The target is Stress-response A/B barrel domain-containing protein, from Mycobacteriaceae.

Target sequence: MPFTHIVMFKWKDESFAGQPVADALQAVVATVDGVQSYVCGPDINFSPGSVDFAVVGTFDDRDSFVAYRDHPEHQRIINEMIVPNLDTRTVAQLES

Starting nanobody, numbered sequentially along its chain: EVQLVESGGGLVQAGGSLRLSCVASGITVSTAILAWYRQPPGNERDWVATIYKDVTLYADSVKGRFTVSRDNAKNTLYLQMNSLEPEDTATYYCWDKKNKIWGQGTLVTVSS

Structure prediction before any mutation:
């Protein structure tokens, strides 16, 4: 059953450059099996109430998502790039 | 046509160093998501390292010992392997994410 993971960030400093985070996440996703689609990056601030960064990833199943979640380089990105700059994190996860 | 050709494999003693090359054609290495994988004898293919733009990623087993890099003018991907161990013995492959193309591989044998 396809598993869709959605996460949105607001940064502590709104001038923080999210593109290096996006590039790192795309590099990890390339090494993980079972990814159907993965879009991420700085929000384009097109609508009121926009966040600073978003991720939308769809995986073959929960196990494929867990392999991505627990990948050592994904954990490194979280701990070294995201967490130090993060104000808020909002998550939604769906199955279809 | 996209092609990836690995070279630089050989026999090396434990503790030694080796540099692998992967010459690409039909893609631009400066903007591609490229990776090194290795297949130990009798085992599945394991991820080693990835390079994409300014990002480099490494498997825990090689971190600190291996360095992935590229030369954009030569359209070539490199893997510098230092402090080699017998467990690093494998056929090493370069891989292009977009086209899902593998090279033919180059054999690295690390003797104790």
């Amino acid at each position: 059953m396809p598993f869709t993971h959605i996460v949105m960030f607001k940064w502590k400093d709104e001038s923080f450059a999210g593109q290096p985070v996006a590039d790192a996440l795309q590099a990890v996703v390339a090494t993980v099996d079972g990814v159907q689609s993965y879009v991420c990056g700085p929000d384009i601030n097109f609508s009121p109430g926009s966040v600073d960064f978003a991720v939308v990833g769809t995986f073959d199943d929960r196990d494929s998502f867990v392999a991505y979640r627990d990948h050592p380089e994904h954990q490194r990105i979280i701990n070294e790039m995201i967490v130090p700059n993060l104000d808020t994190r909002t998550v939604a996860q769906l199955e279809s | 046509e996209v092609q990836l050709v690995e070279s630089g494999g050989g026999l090396v003693q434990a503790g030694g160093s080796l540099r692998l090359s992967c010459v690409a054609s039909g893609i631009t290495v400066s903007t591609a998501i490229l990776a090194w994988y290795r297949q130990p004898p009798g085992n599945e293919r394991d991820w080693v390292a990835t390079i994409y733009k300014d990002v480099t990623l490494y498997a825990d087993s090689v971190k600190g010992r291996f360095t992935v890099s590229r030369d954009n003018a030569k359209n070539t991907l490199y893997l510098q392997m230092n402090s080699l161990e017998p467990e690093d013995t494998a056929t090493y492959y370069c891989w292009d994410k977009k086209n899902k193309i593998w090279g033919q591989g180059t054999l690295v044998t690390v003797s104790s």

Every structure and outcome here is a computer prediction, with nothing measured in the lab.

## Step 1: positions 33 and 99

The binder takes Ile33→Ala in CDR1 and Asn99→Arg in CDR3. Ile33 only grazes target Gln26 and Ala30, and Asn99 has no steady partner. Predicted affinity increases, and both mutations are carried forward.

Ala33 just brushes target Ala30, while Arg99 makes no lasting contact. The gains lie elsewhere: binder Thr50 hydrogen-bonds to target Thr31, and binder Lys97 to the backbone of target Val29 and Val32. The smaller alanine may let its neighbours settle against the helix, though the two mutations' effects cannot be separated.

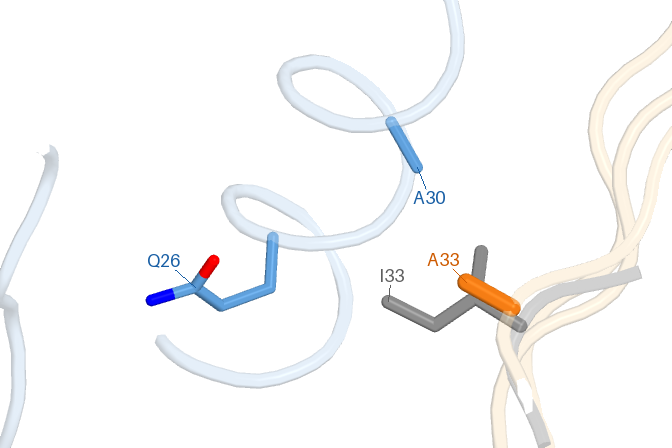
Ile33→Ala beside target Gln26 and Ala30, with the old side chain gray, the new one orange and target residues blue. These views use one predicted model apiece and draw its polar contacts as dashes; the text follows the consensus of the predictions, so the two can differ.

## Step 2: positions 33 and 97

Ala33→Ile restores the isoleucine near target Ala30. Lys97→Gln replaces the CDR3 lysine that rests on that alanine and bonds to the neighbouring backbone. The pair comes out behind the best design so far in the prediction.

Ile33 packs against target Gln26. Gln97 keeps the Ala30 contact without the backbone bonds, and binder Thr50 loses its bond to target Thr31. Either mutation could be responsible.

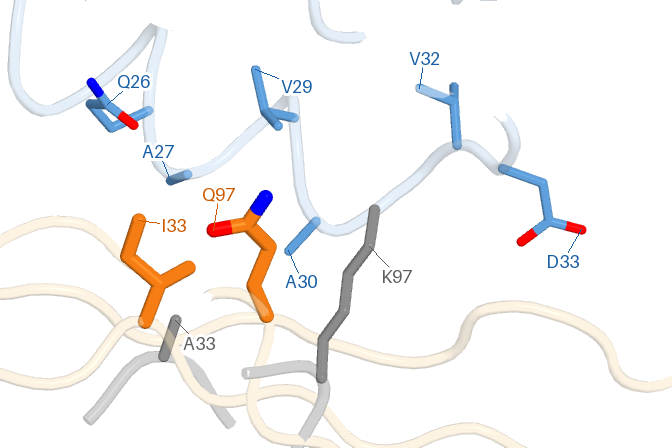
Ala33→Ile and Lys97→Gln near target Gln26, Val29, Ala30 and Val32.

## Step 3: positions 33 and 100

Ala33→Ile now accompanies Lys100→Arg in CDR3. Ala33 lightly touches target Ala30, while Lys100 has no stable contact. Predicted affinity decreases sharply.

Ile33 presses on target Ala30, Arg100 finds no partner, and the hydrogen bonds gained in step 1 disappear. Isoleucine is common to this step and the previous one, which suggests that its bulk disturbs the fit.

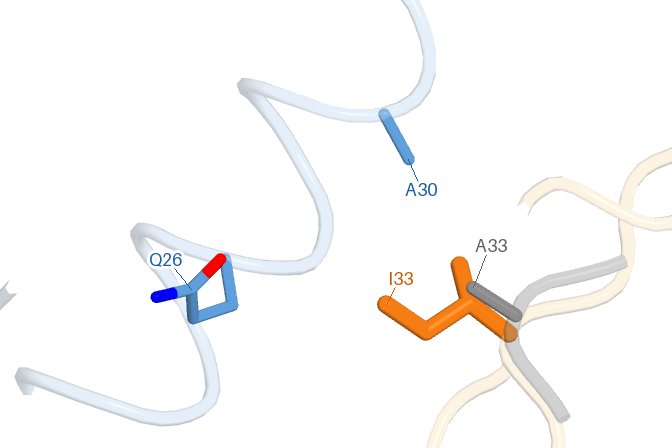
Ala33→Ile next to target Gln26 and Ala30.

## Step 4: positions 55 and 57

Val55→Trp and Leu57→Ile both fall in CDR2. Val55 lies against target Asp23, Ala24 and Ala27, and Leu57 against Ala27, Val28 and Glu73. The change is expected to hurt badly.

Trp55 reaches target Met81 but gives up Ala27, while Ile57 keeps the leucine's partners. Farther off, binder Trp47 leaves target His71, and binder Lys97 loses its bond to target Val29. The large ring or the altered branching may shift the whole binding face.

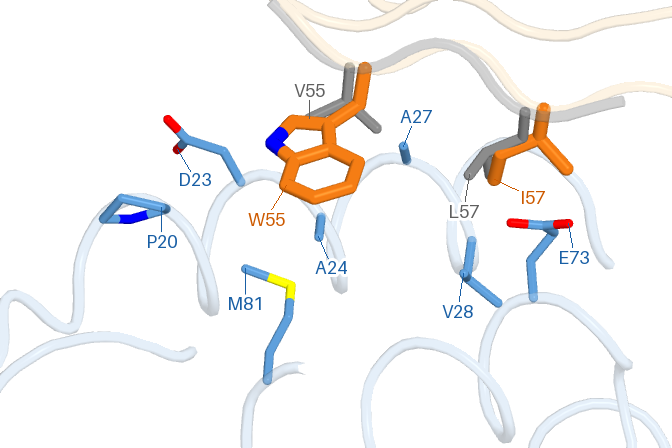
Val55→Trp and Leu57→Ile among target Asp23, Ala24, Ala27, Val28, Glu73 and Met81.

## Step 5: positions 50 and 55

Also in CDR2, Thr50→Ser trims the residue bonded to target Thr31, and Val55→Phe enlarges the one on target Asp23, Ala24 and Ala27. Together they are predicted to destabilize the complex severely.

No reliable arrangement of the two chains emerges, so new contacts cannot be read. Both aromatics tried at position 55 belong to poor variants, hinting at limited room against the helix.

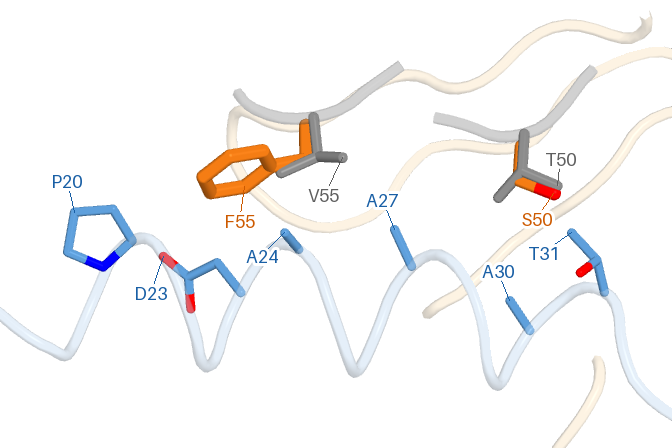
Thr50→Ser and Val55→Phe along target Asp23, Ala24, Ala27 and Thr31.

## Step 6: positions 52 and 57

Tyr52→Leu and Leu57→Val shrink two CDR2 side chains. The tyrosine covers target Asp23, Gln26 and Ala27, and the leucine spans Ala27, Val28 and Glu73. This variant finishes far behind in the prediction.

Its placement on the target is uncertain. Plausibly, the smaller side chains leave the surface around target Ala27 poorly covered.

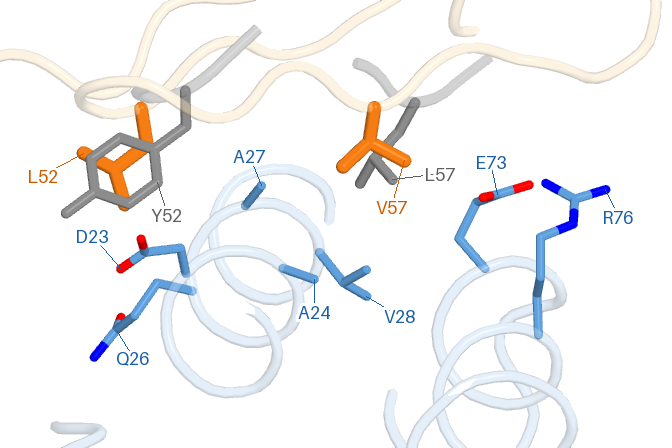
Tyr52→Leu and Leu57→Val facing target Asp23, Gln26, Ala27, Val28 and Glu73.

## Step 7: positions 50 and 52

Thr50→Arg and Tyr52→Arg put positive charges in place of the binder's contacts with target Thr31 and with Asp23, Gln26 and Ala27. A large decrease in predicted affinity follows.

There is no trustworthy complex to inspect. Although target Asp23 offers an opposite charge, burying two long, charged side chains near Ala27 is probably costly.

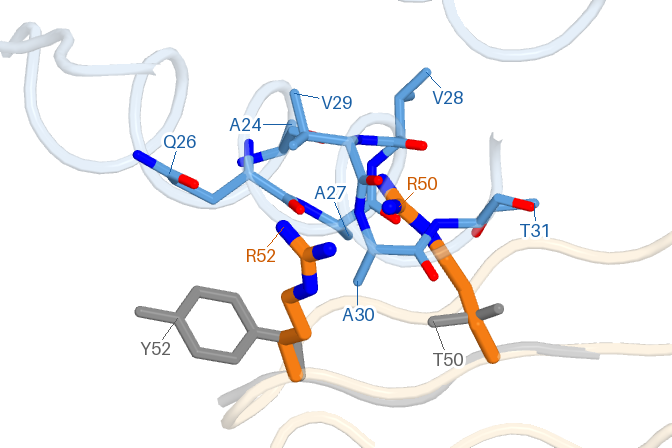
Thr50→Arg and Tyr52→Arg laid onto the earlier design's pose, near target Gln26, Ala27 and Thr31.

## Step 8: positions 97 and 100

Lys97→Gln and Lys100→Arg now come together, with binder Ala33 in place. Lys97 touches target Ala30 and bonds to the backbone of Val29 and Val32, while Lys100 is unengaged. The pair comes out ahead in the prediction and becomes the best design so far.

Gln97 hydrogen-bonds to target Gln26 and rests on Val29 and Ala30. Arg100 bonds to the backbone of target Asp33 and Val35, lies along Val35 and Gln36, and forms a salt bridge with target Asp60. Arginine's broad guanidinium group suits such a cluster of acceptors. In the framework, Tyr37 gains bonds to the backbone of target Ala30 and Val32, and Trp47 meets target Glu73, although binder Thr50 loses its bond to target Thr31.

Each mutation fared poorly alongside Ile33, so they may need the alanine, each other, or both.

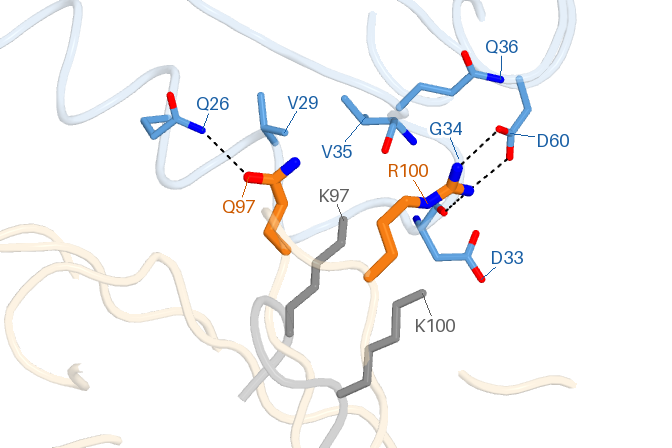
Lys97→Gln and Lys100→Arg with target Gln26, Val29, Asp33, Val35, Gln36 and Asp60.

## Step 9: positions 57 and 100

Leu57→Asn puts a polar group where the binder touches target Ala27, Val28 and Glu73. Arg100→Met replaces the residue that holds the target's Asp33 to Val35 loop and Asp60. Against the new best design so far, predicted affinity decreases steeply.

The binding geometry is unresolved. Methionine cannot supply arginine's salt bridge, and asparagine is a poor match for a nonpolar patch, so both may contribute.

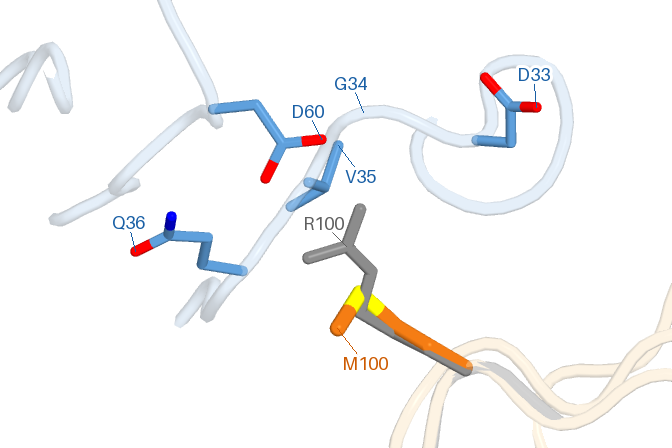
Arg100→Met overlaid on the earlier design's pose, beside target Asp33, Val35 and Asp60.

## Step 10: positions 50 and 52

Thr50→Ile and Tyr52→Gln alter two residues that sit on target Ala27, with the tyrosine also covering Asp23 and Gln26. The prediction puts this pair far behind.

The binder has no dependable position. Glutamine lacks the ring's flat packing surface, and isoleucine may crowd the helix.

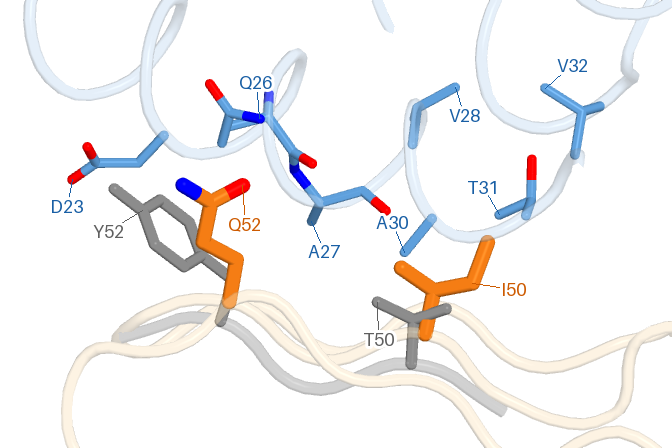
Thr50→Ile and Tyr52→Gln placed on the earlier design's pose, near target Asp23, Gln26, Ala27 and Thr31.

## Step 11: positions 97 and 100

Gln97→Asn shortens the amide that bonds to target Gln26. Arg100→Lys returns lysine to the position that engages the target's loop and Asp60. These mutations are expected to hurt.

Asn97 bonds to the backbone of target Val29, Ala30 and Val32, and binder Thr50 regains target Thr31. However, Lys100 has no steady contact, binder Tyr37 loses its backbone bonds, and binder Trp95 leaves target Asp33. Positive charge alone seems insufficient at position 100, though the asparagine may share the blame.

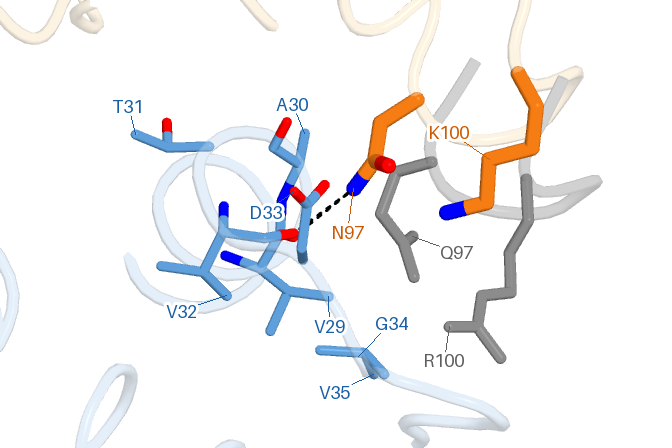
Gln97→Asn and Arg100→Lys along the target stretch from Val29 to Val35.

## Step 12: positions 57 and 100

Leu57→Lys brings a charge to the contact with target Ala27, Val28 and Glu73, while Arg100→His changes the partner of target Asp60. The complex is predicted to be strongly destabilized.

No clear binding mode appears. Lysine could in principle pair with target Glu73, but would also face nonpolar side chains. Histidine, short and mostly neutral, probably cannot bridge the loop and the aspartate.

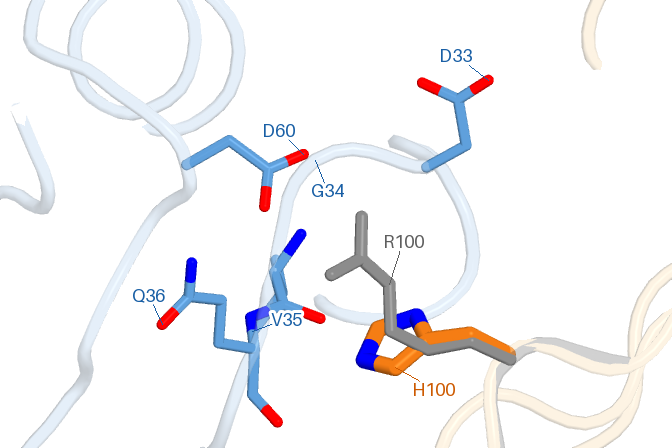
Arg100→His superimposed on the earlier design's pose, with target Asp33, Val35 and Asp60.

## Step 13: positions 33 and 97

Ala33→Glu and Gln97→Tyr enlarge two residues near target Gln26, which the alanine skims and the glutamine hydrogen-bonds. Predicted affinity decreases greatly.

The modelled complex is too uncertain to show why. Crowding against the helix is plausible, as is the cost of burying a carboxylate.

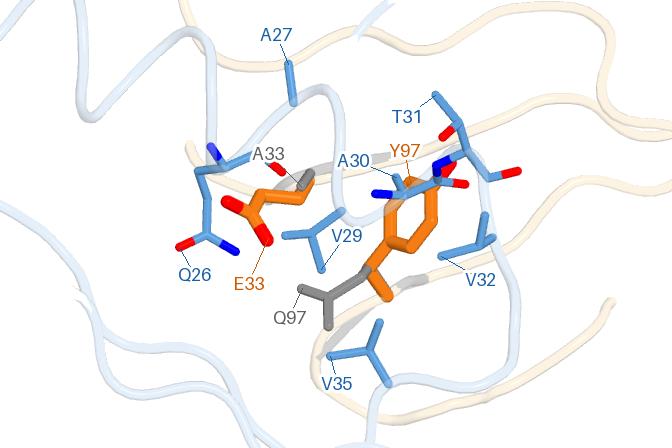
Ala33→Glu and Gln97→Tyr laid onto the earlier design's pose, by target Gln26, Val29 and Ala30.

## Step 14: positions 33 and 50

Ala33→Val adds branching where the binder grazes target Gln26 and Ala30. Thr50→His puts a ring where it meets target Ala27. The variant lands well behind in the prediction.

Its contacts cannot be assigned. Every residue larger than alanine tried at position 33 has accompanied a loss, consistent with tight space, though always with a second mutation present.

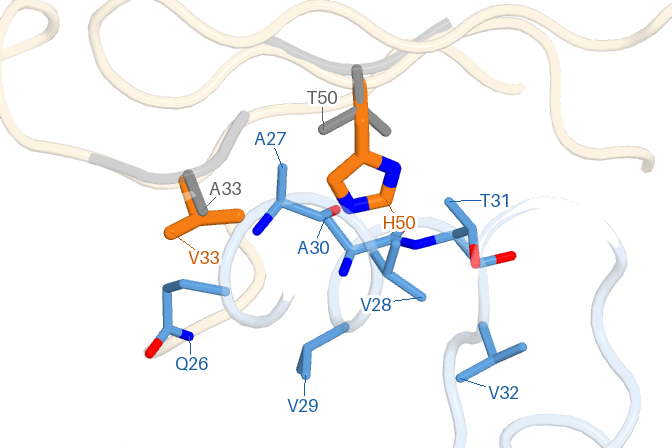
Ala33→Val and Thr50→His overlaid on the earlier design's pose, near target Gln26, Ala27, Ala30 and Thr31.

## Step 15: positions 95 and 100

In CDR3, Trp95→Tyr reduces the ring lying on target Asp33. Arg100→Gln neutralizes the residue bonded to that same loop and to target Asp60. This is expected to hurt considerably.

No convincing pose results. The loss of the salt bridge and the smaller aromatic surface may both loosen the hold on the loop.

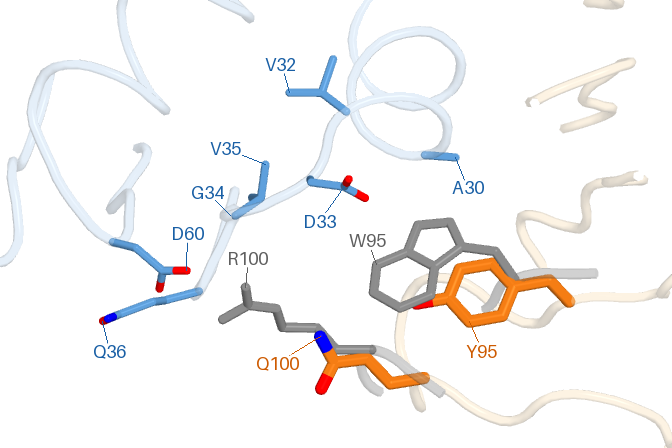
Trp95→Tyr and Arg100→Gln around target Asp33, Val35, Gln36 and Asp60.

## Step 16: positions 35 and 97

Ala35→Leu enlarges a CDR1 residue that scarcely reaches target Ala30. Gln97→Leu removes the amide bonded to target Gln26. The pair is predicted to destabilize the complex markedly.

The binder cannot be placed with confidence. Leucine's side chain cannot hydrogen-bond at position 97, and may be too large at position 35.

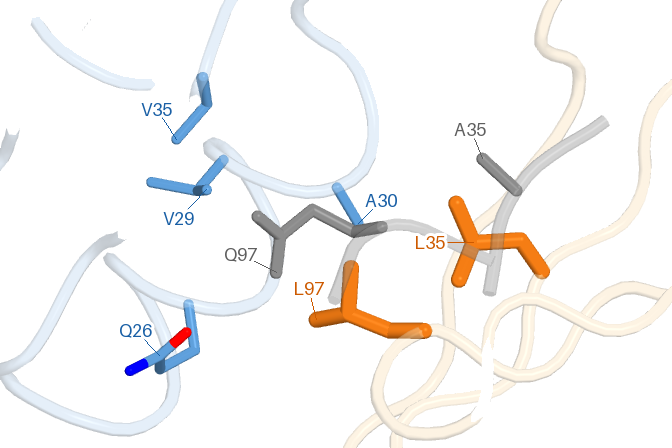
Ala35→Leu and Gln97→Leu near target Gln26, Val29 and Ala30.

## Step 17: positions 52 and 97

Tyr52→His changes the ring over target Asp23, Gln26 and Ala27, and Gln97→Leu changes the contact with target Gln26, Val29 and Ala30. Predicted affinity decreases by a wide margin.

The pose is too doubtful to explain the result. Both original residues touch target Gln26, so the pair may weaken the grip on that part of the helix.

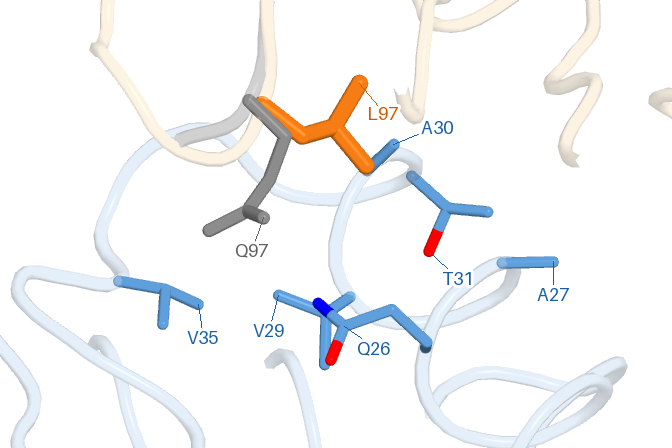
Gln97→Leu set on the earlier design's pose, beside target Gln26, Val29 and Ala30.

## What the predictions favor

The overall best design is the one from step 8, carrying Ile33→Ala, Lys97→Gln, Asn99→Arg and Lys100→Arg. It comes out far ahead of the starting nanobody in the prediction, with a confidently modelled interface.

Final sequence: EVQLVESGGGLVQAGGSLRLSCVASGITVSTAALAWYRQPPGNERDWVATIYKDVTLYADSVKGRFTVSRDNAKNTLYLQMNSLEPEDTATYYCWDQKRRIWGQGTLVTVSS

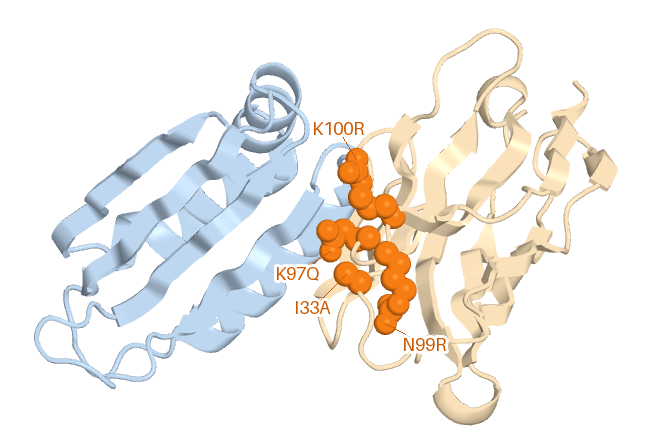
The whole final complex, with the target pale blue, the binder pale orange and side chains that differ from the start as orange spheres.

Along the target helix from Asp23 to Thr31, the predictions favor a close, largely uncharged fit. The binder supplies compact Thr50, aromatic Tyr52 and aliphatic Val55 and Leu57 around target Ala27. Small alanines at binder positions 33 and 35 appear to leave room for the helix, while the Gln97 amide reaches target Gln26.

At the adjoining loop, they favor hydrogen-bond donors and broad rings. Binder Arg100 links the loop backbone to target Asp60, binder Tyr37 bonds to the backbone from target Ala30 to Val32, and binder Trp95 and Trp102 lie against target Asp33. Elsewhere, binder Trp47 covers target Thr31, His71 and Glu73, and binder Lys53 and Lys63 form salt bridges with target Asp23 and Glu73, respectively. Binder Arg99 has no evident role.

Because the mutations come in pairs, preferences at single positions remain inferences. With that caution, the predictions argue against extra bulk at binder positions 33, 35, 50 and 55, against polar or charged residues at 57, and against giving up the tyrosine at 52 or the combination of Gln97 and Arg100.